The target is a type II toxin-antitoxin system PemK/MazF family toxin from an unclassified Algoriphagus.

Target sequence: MEGFVKGSNVVVSFPFSDLSASKRRPALVLANAENGDYLLCQITSKSIKDKWAIALPEDQIIEGPLFKESNILANRILTADQRIILYKAGFVDPTFRRKVVEQIIQLIS

Starting minibinder: MEEYLEREFLRASAMYNRYADAIGGGASRRELRRMYEELKGFAERLLRAMRENGASERLIAEMEELLDNAFVMEPR

In silico complex, binder last:
Amino acid sequence: MEGFVKGSNVVVSFPFSDLSASKRRPALVLANAENGDYLLCQITSKSIKDKWAIALPEDQIIEGPLFKESNILANRILTADQRIILYKAGFVDPTFRRKVVEQIIQLIS
Amino acid sequence: MEEYLEREFLRASAMYNRYADAIGGGASRRELRRMYEELKGFAERLLRAMRENGASERLIAEMEELLDNAFVMEPR
Repeated sequence: MEGFVKGSNVVVSFPFSDLSASKRRPALVLANAENGDYLLCQITSKSIKDKWAIALPEDQIIEGPLFKESNILANRILTADQRIILYKAGFVDPTFRRKVVEQIIQLIS
Repeated sequence: MEEYLEREFLRASAMYNRYADAIGGGASRRELRRMYEELKGFAERLLRAMRENGASERLIAEMEELLDNAFVMEPR
């Protein structure tokens, strides 16, 4: 099946919660984790002075109609099956993606 | 009051899901902007009502997360 490349901004559908049928959440693809799994990082709109938040300026979003200036949360990593990744909504500059990866490496070193 | 606010949150969730699905379905930028503004207005008013009426921390957190996701997905 067609995969998602590193740097894609995707929308993910999580299972039912107590209060709603499902949630669509934006995320950044960090890696193909094989067997249909992907490593993702959360994207948030909140202006956060958290040391783990990496600002994503709008000009670093080089593809797609969406994704206003946001923040990547380097400490909010998850594994997701490709079946819950609904669609690609954008793509970030590869140099920016590498900065996110470097920040994650610092977190887990 | 909690039950009423929970029903209103489910309405906001449905609006958000329709908006997110419209993005994936290739809706025009103008349509997405219209849907986004309607969702944002409704959701912001509801969050304010939740805070003013002492809604549970859990419900407020759910509403805040919904708005955060919507803001990330604002049309360019």

All structures here, and all verdicts on whether a mutation helps or harms binding, are computed rather than measured.

The first design carries I23V and R58L. The binder's I23, in helix 1, rests against target L66 and Y87, and R58, in helix 3, against target L19. Predicted affinity is essentially unchanged, so the starting design stays. Both replacements keep the same partners, which suggests that these contacts need neither isoleucine's extra carbon nor arginine's charge.

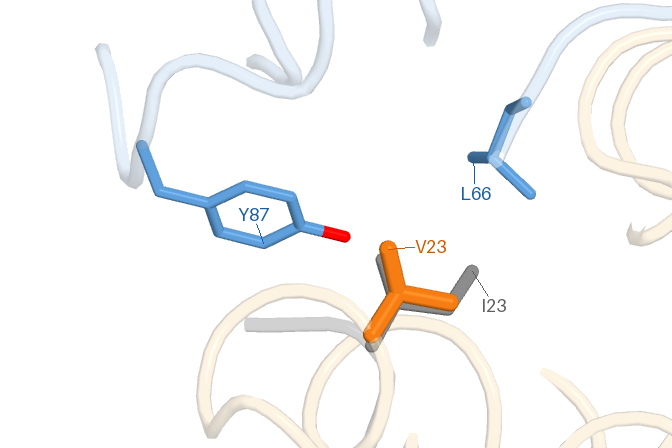
I23V beside target L66 and Y87, with the old side chain in gray, the new one in orange and target residues in blue. Each close-up shows one of several predicted models, with close polar atoms joined by dashes; the discussion ignores those that don't recur across predictions.

Next come A20L and D21L in helix 1. A20 lies against target R24 and hydrogen-bonds through its backbone to target Y87, while D21 forms a salt bridge with that same arginine. The pair is disfavored by the calculation and dropped. L20 keeps the alanine's contacts, but L21 finds no lasting partner. Losing the negative charge beside the arginine is a plausible cause, though the bulk at position 20 may also count.

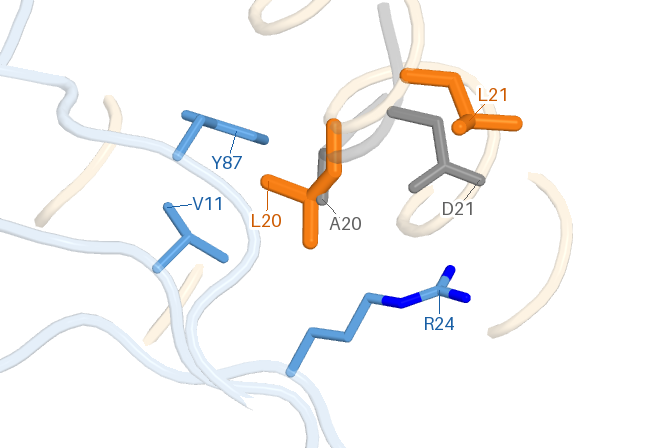
A20L and D21L near target V11, R24 and Y87.

S13N changes a helix 1 serine that only grazes target S20, and E52R a helix 2 glutamate with no persistent target contact. Predicted affinity is higher, and this becomes the best design so far. N13 packs against target F16 and hydrogen-bonds to the backbone of target S22, while R52 stays clear of the target. The longer reach of the amide is the visible explanation, but an indirect effect of the charge reversal cannot be excluded.

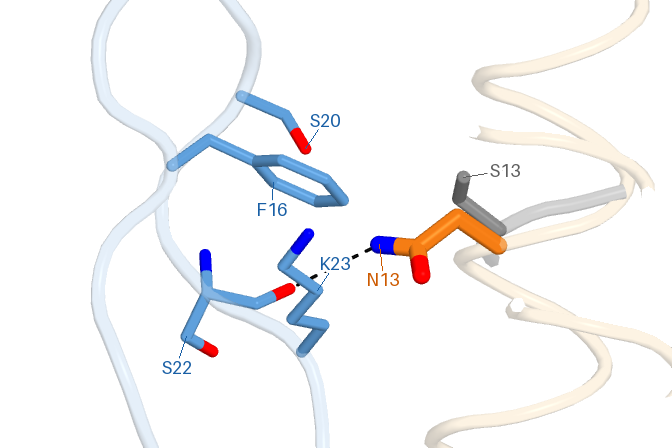
S13N with target F16, S20, S22 and K23.

Onto that design go A20S and G24H, in helix 1. A20 touches target R24 and Y87 as before, and G24 hardly reaches the tyrosine. The result is superior by the score, and both mutations are carried forward. The binder's S20 adds side-chain hydrogen bonds to target R24 and Y87, and its H24 packs against the tyrosine. A small hydroxyl seems to suit this polar spot, and a ring supplies surface that glycine lacks. Either could account for the gain.

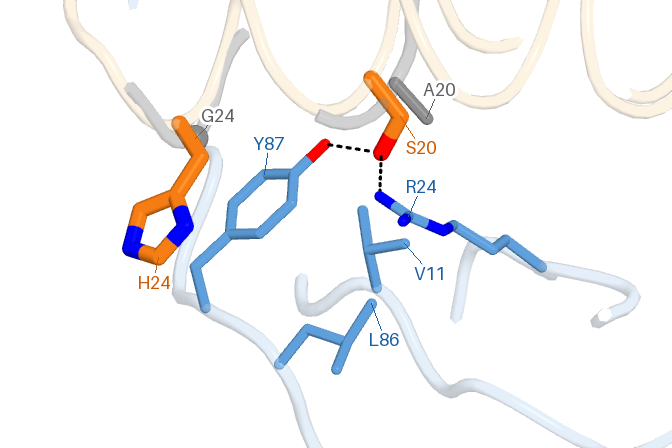
A20S and G24H with target V11, R24, L86 and Y87.

The following design combines I23V with E65D. I23 still sits against target L66 and Y87, and E65, in helix 3, forms salt bridges with target K23 and R25. This is expected to be a stronger binder and becomes the best design so far. V23 keeps its partners, D65 keeps the salt bridges, and the binder's L32 now meets target P65. Since I23V appeared in a neutral pair earlier, the shorter acid is the likelier contributor, perhaps because it holds the same charge with less flexibility.

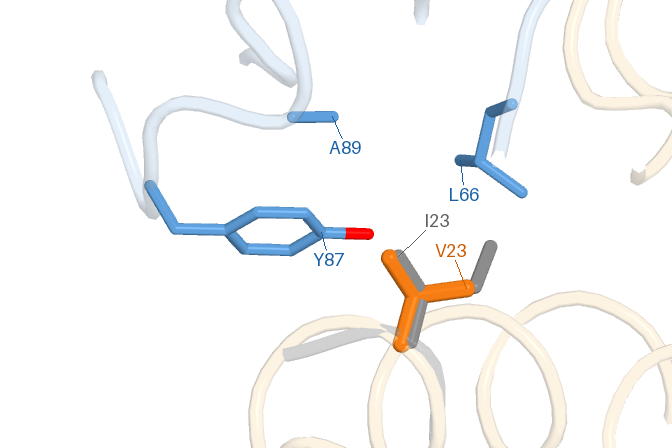
I23V with target L66, Y87 and A89.

V72A and E74D alter the binder's C-terminal end. V72, in helix 3, nestles among target P26, I43, T44, S45 and F67. E74, in the loop beyond, lies against target K68 and shares a backbone hydrogen bond with target F67. Predicted affinity is much lower, and the pair is discarded. D74 gains a salt bridge to the lysine, but A72 retains only a backbone hydrogen bond to it, and the binder shifts on the target. Alanine is probably too small to fill the valine's pocket.

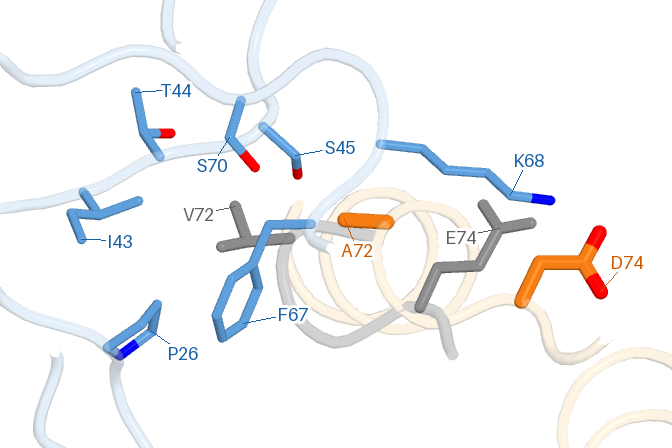
V72A and E74D with target P26, I43, T44, S45, F67 and K68.

Back in helix 1, F9Y and N17I are tried. F9 contacts target F16, while N17 lies along target R24 and hydrogen-bonds to the backbone of target S22. The calculation finds little difference, and neither mutation is kept. Y9 packs against target L19 instead, and I17 stays on the arginine without the hydrogen bond. New packing by the binder's E6, L10 and E62 may offset what is lost.

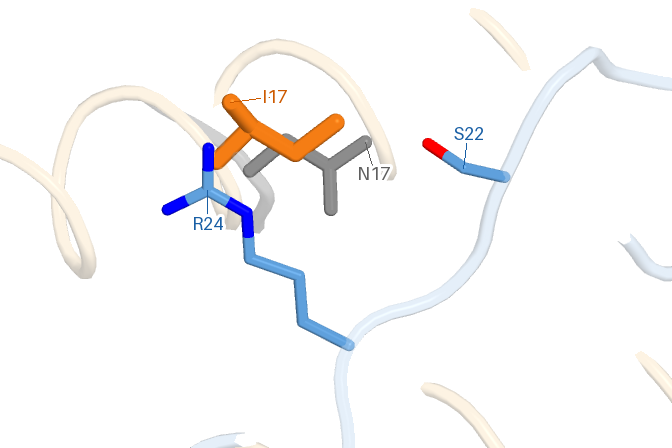
N17I beside target S22 and R24.

Another design pairs N17E with P75Y. N17 again starts against target S22 and R24, and P75, in the final loop, rests on target L66. It is inferior by the score to the best design so far. E17 still touches the arginine and hydrogen-bonds to the serine, but Y75 only brushes the leucine, and binder helix 2 loses contact with target P65. Proline's rigid ring may help position the loop, although the glutamate could share the blame.

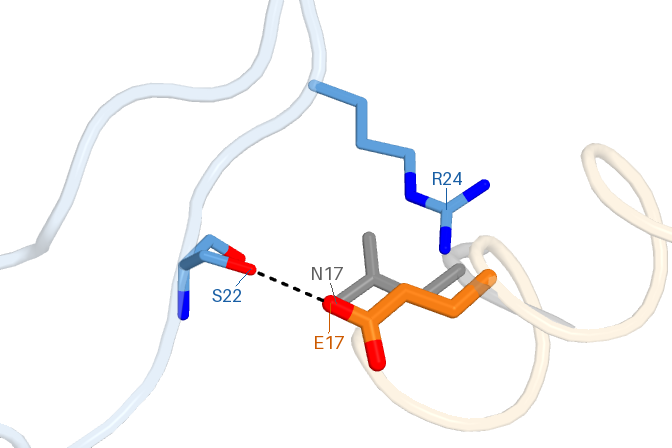
N17E beside target S22 and R24.

D65S and E74T replace two acids: the helix 3 aspartate that bridges target K23 and R25, and the loop glutamate beside target F67 and K68. A far weaker binder is expected, so both are left behind. S65 manages just a hydrogen bond to target K23, and T74 touches target K68 but loses the backbone bond to the phenylalanine. A neutral hydroxyl is probably a poor substitute for a carboxylate facing basic residues, even with the binder's E62 now reaching target R25.

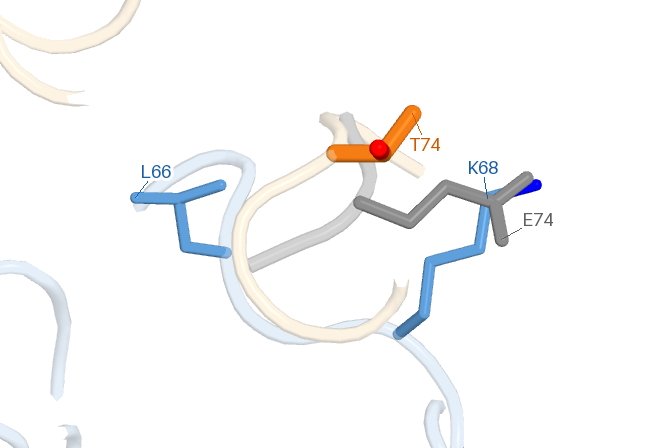
E74T near target L66 and K68.

Next are F71W and R76V. F71, in helix 3, skims target S45. The terminal R76 lies across target E58, I61, P65, L66 and F67, and hydrogen-bonds to the backbone of that loop. The calculation strongly disfavors this design. W71 gains packing against target S45, K68 and E69, but V76 holds on only to target P65. Valine has neither the length nor the hydrogen-bond donors of arginine, which likely costs more than the tryptophan adds.

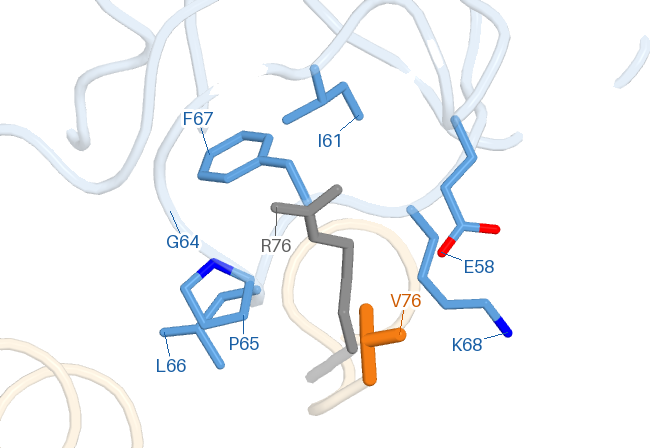
R76V with target E58, I61, G64, P65, L66 and F67.

In helix 3, D65K changes the partner of target K23 and R25, and V72I the residue in the pocket around target P26, I43 and F67. Predicted affinity falls sharply, and neither is retained. I72 preserves the valine's packing, whereas K65 loses the salt bridges and brings a positive charge close to target K23. Repulsion is the most evident explanation, though a tight fit for isoleucine is not ruled out.

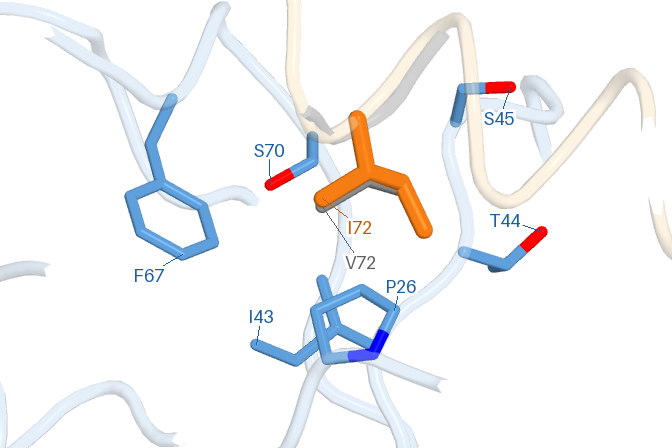
V72I among target P26, I43, T44, S45 and F67.

Y16F is then combined with E74D. Y16, in helix 1, packs against target R24 and hydrogen-bonds to its backbone, while the loop residue E74 meets target F67 and K68. Predicted affinity holds about level, and the best design so far stands. The binder's F16 and D74 keep their packing on the arginine and lysine, but each gives up its hydrogen bond. Those bonds appear dispensable, and the tolerance of E74D here points to V72A as the main problem in their earlier pairing.

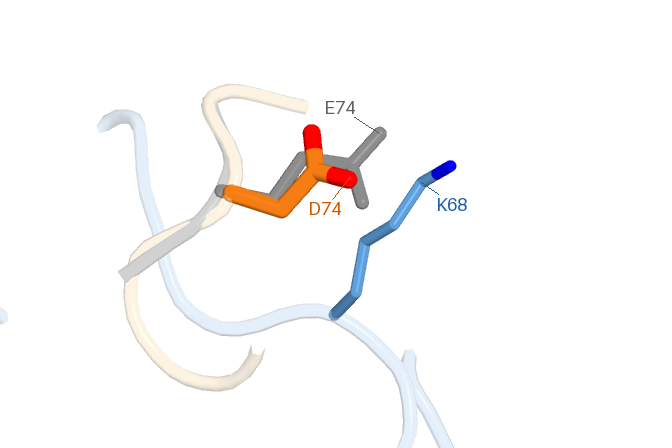
E74D beside target K68.

D21S and R29E follow. D21, in helix 1, pairs with target R24, and R29, in helix 2, leans on target P65. The design is expected to be a weaker binder and is set aside. S21 offers a hydrogen bond in place of the salt bridge, and E29 makes no stable contact. As with D21L, removing the acid accompanies a decline, consistent with the arginine preferring a charged partner, though neither design tests this alone.

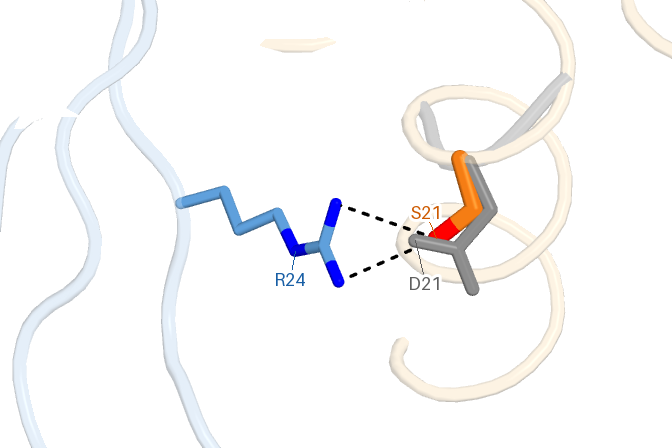
D21S beside target R24.

D68F and M73R both fall in helix 3. D68 hydrogen-bonds to target T44 and S45 and touches target K46, while M73 packs against target V11, L66 and F67. This design is far inferior by the score and is not kept. The model cannot place it reliably on the target, so its contacts are unknown. A bulky ring cannot replace the aspartate's hydrogen bonds, and a charge is ill suited to methionine's nonpolar surroundings, so either might be responsible.

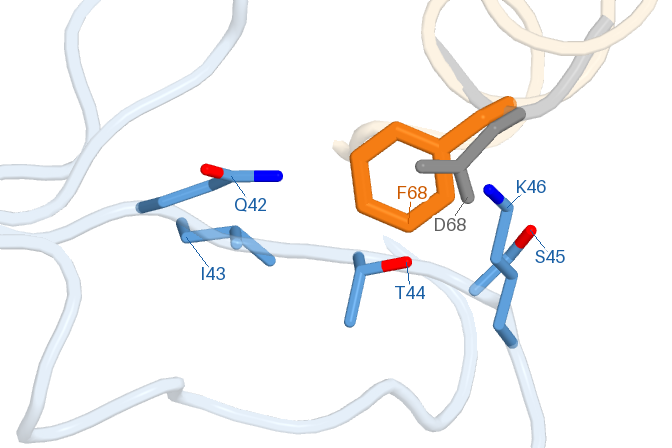
D68F, laid onto the earlier design's pose, with target Q42, I43, T44, S45 and K46.

In helix 1, N13L replaces the asparagine that meets target F16 and S22, and V23F the valine against target L66 and Y87. Predicted affinity is far lower, and both are dropped. L13 packs against target F16, S22 and K23 without a hydrogen bond. The binder's F23 moves to target P65 and F67, and its S20 loses its bonds to target R24 and Y87. The ring may be too large for a site that accepts valine or isoleucine, disturbing its neighbors.

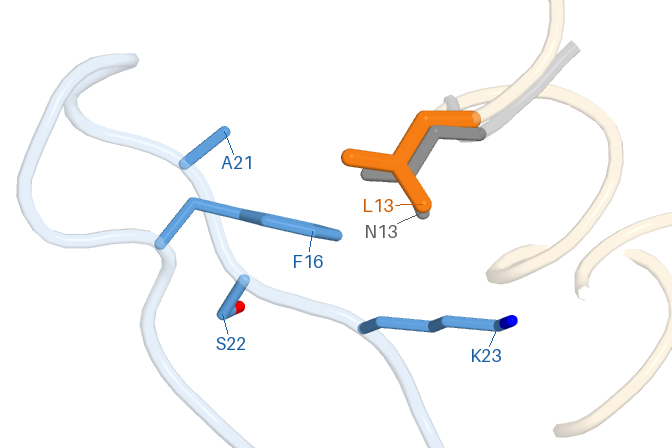
N13L with target F16, A21, S22 and K23.

V72Q and M73I change adjacent helix 3 residues, which together cover target V11, P26, I43, L66 and F67. The pair is heavily disfavored by the calculation. Q72 hydrogen-bonds to target S70 but no longer packs against target P26 or I43, and I73 makes only glancing contacts. A polar amide and a shorter, branched side chain seem unable to cover this largely hydrophobic surface.

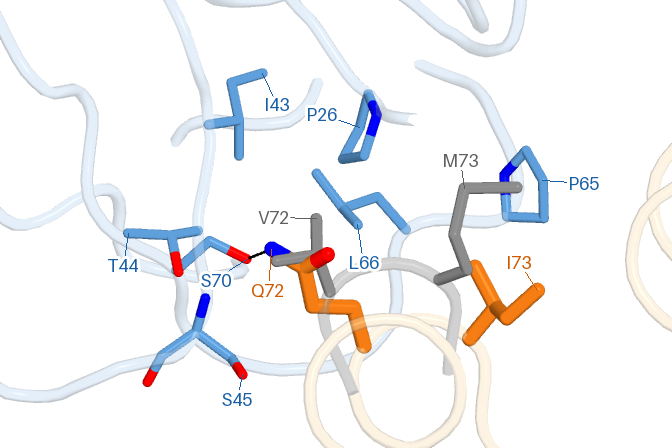
V72Q and M73I with target P26, I43, T44, S45, P65, L66 and S70.

D65Q and D68Q turn two helix 3 acids into amides. D65 faces target K23 and R25, and D68 faces target T44, S45 and K46. The design is expected to bind much more weakly and is discarded. No dependable bound arrangement emerges, so the reason rests on chemistry alone: glutamine can still hydrogen-bond, but it is longer and lacks the charge that complements this basic region.

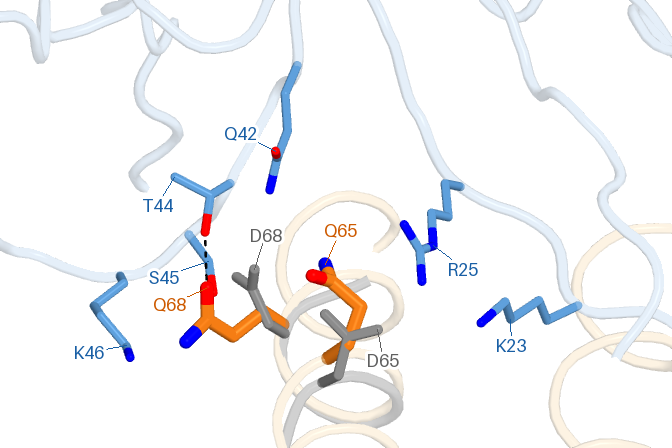
D68Q and D65Q with target K23, R25, Q42, T44, S45 and K46.

V72L and E74L put leucine in the helix 3 pocket position, beside target P26, I43 and F67, and in the loop position against target F67 and K68. By the score, the result is markedly inferior. L72 keeps most of the valine's partners but loses the phenylalanine, and L74 scarcely reaches the lysine. The pocket may select for shape as well as hydrophobicity, although losing the acid at 74 could matter as much.

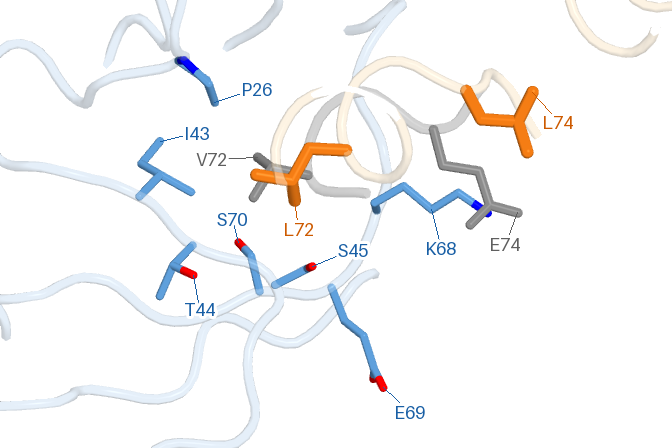
V72L and E74L with target P26, I43, T44, S45, K68, E69 and S70.

N13A and R76K shorten the helix 1 residue touching target F16 and S22 and the terminal residue spread from target E58 to F67. Predicted affinity is lower, so neither is adopted. A13 loses touch with the target. K76 keeps contact with target I61, P65 and L66 but not E58, G64 or F67. Lysine apparently reproduces only part of what arginine's broad guanidinium does, and the loss at 13 may add to the decline.

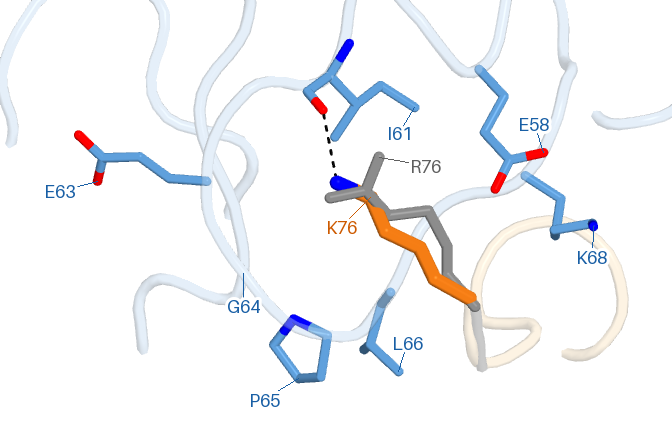
R76K with target E58, I61, E63, G64, P65, L66 and K68.

The best design overall is the one completed by I23V and E65D, which also carries S13N, A20S, G24H and E52R. Its predicted affinity is far higher than that of the start, and its interface is modelled with confidence.

Final sequence: MEEYLEREFLRANAMYNRYSDAVHGGASRRELRRMYEELKGFAERLLRAMRRNGASERLIAEMEDLLDNAFVMEPR

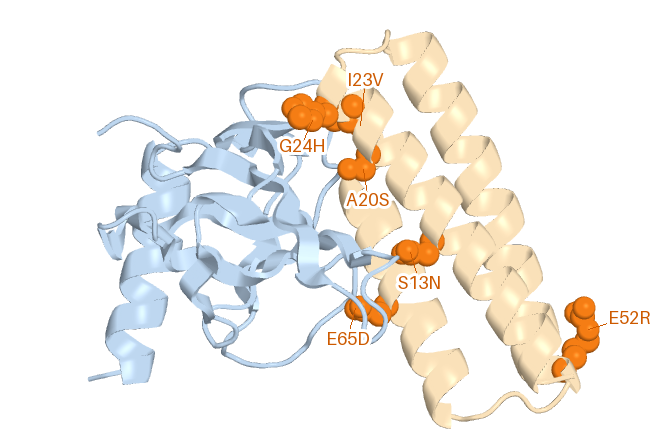
The final complex, with the target in pale blue, the binder in pale orange and side chains that differ from the start as orange spheres.

Because the mutations came in pairs, preferences at single positions remain inferences. On binder helix 3, the predictions favor aspartate at 65 facing target K23 and R25, and aspartate at 68 beside target T44, S45 and K46. They favor valine at 72 in the pocket around target P26 and I43, and methionine at 73 against target V11, L66 and F67. The binder's tail does best with an acid at 74, proline at 75 and arginine at 76 along the target loop from I61 to F67.

On helix 1, the predictions favor asparagine at 13 reaching target F16 and S22, an aromatic ring at 16 and an acid at 21 against target R24, and serine at 20 bonding to target R24 and Y87. A modest branched side chain at 23 and histidine at 24 complete the cover of that tyrosine. The changes to avoid, by these calculations, are removing or reversing the charges that face the target's basic residues, reshaping the side chain at 72, placing a large ring at 23 and shortening the terminal arginine.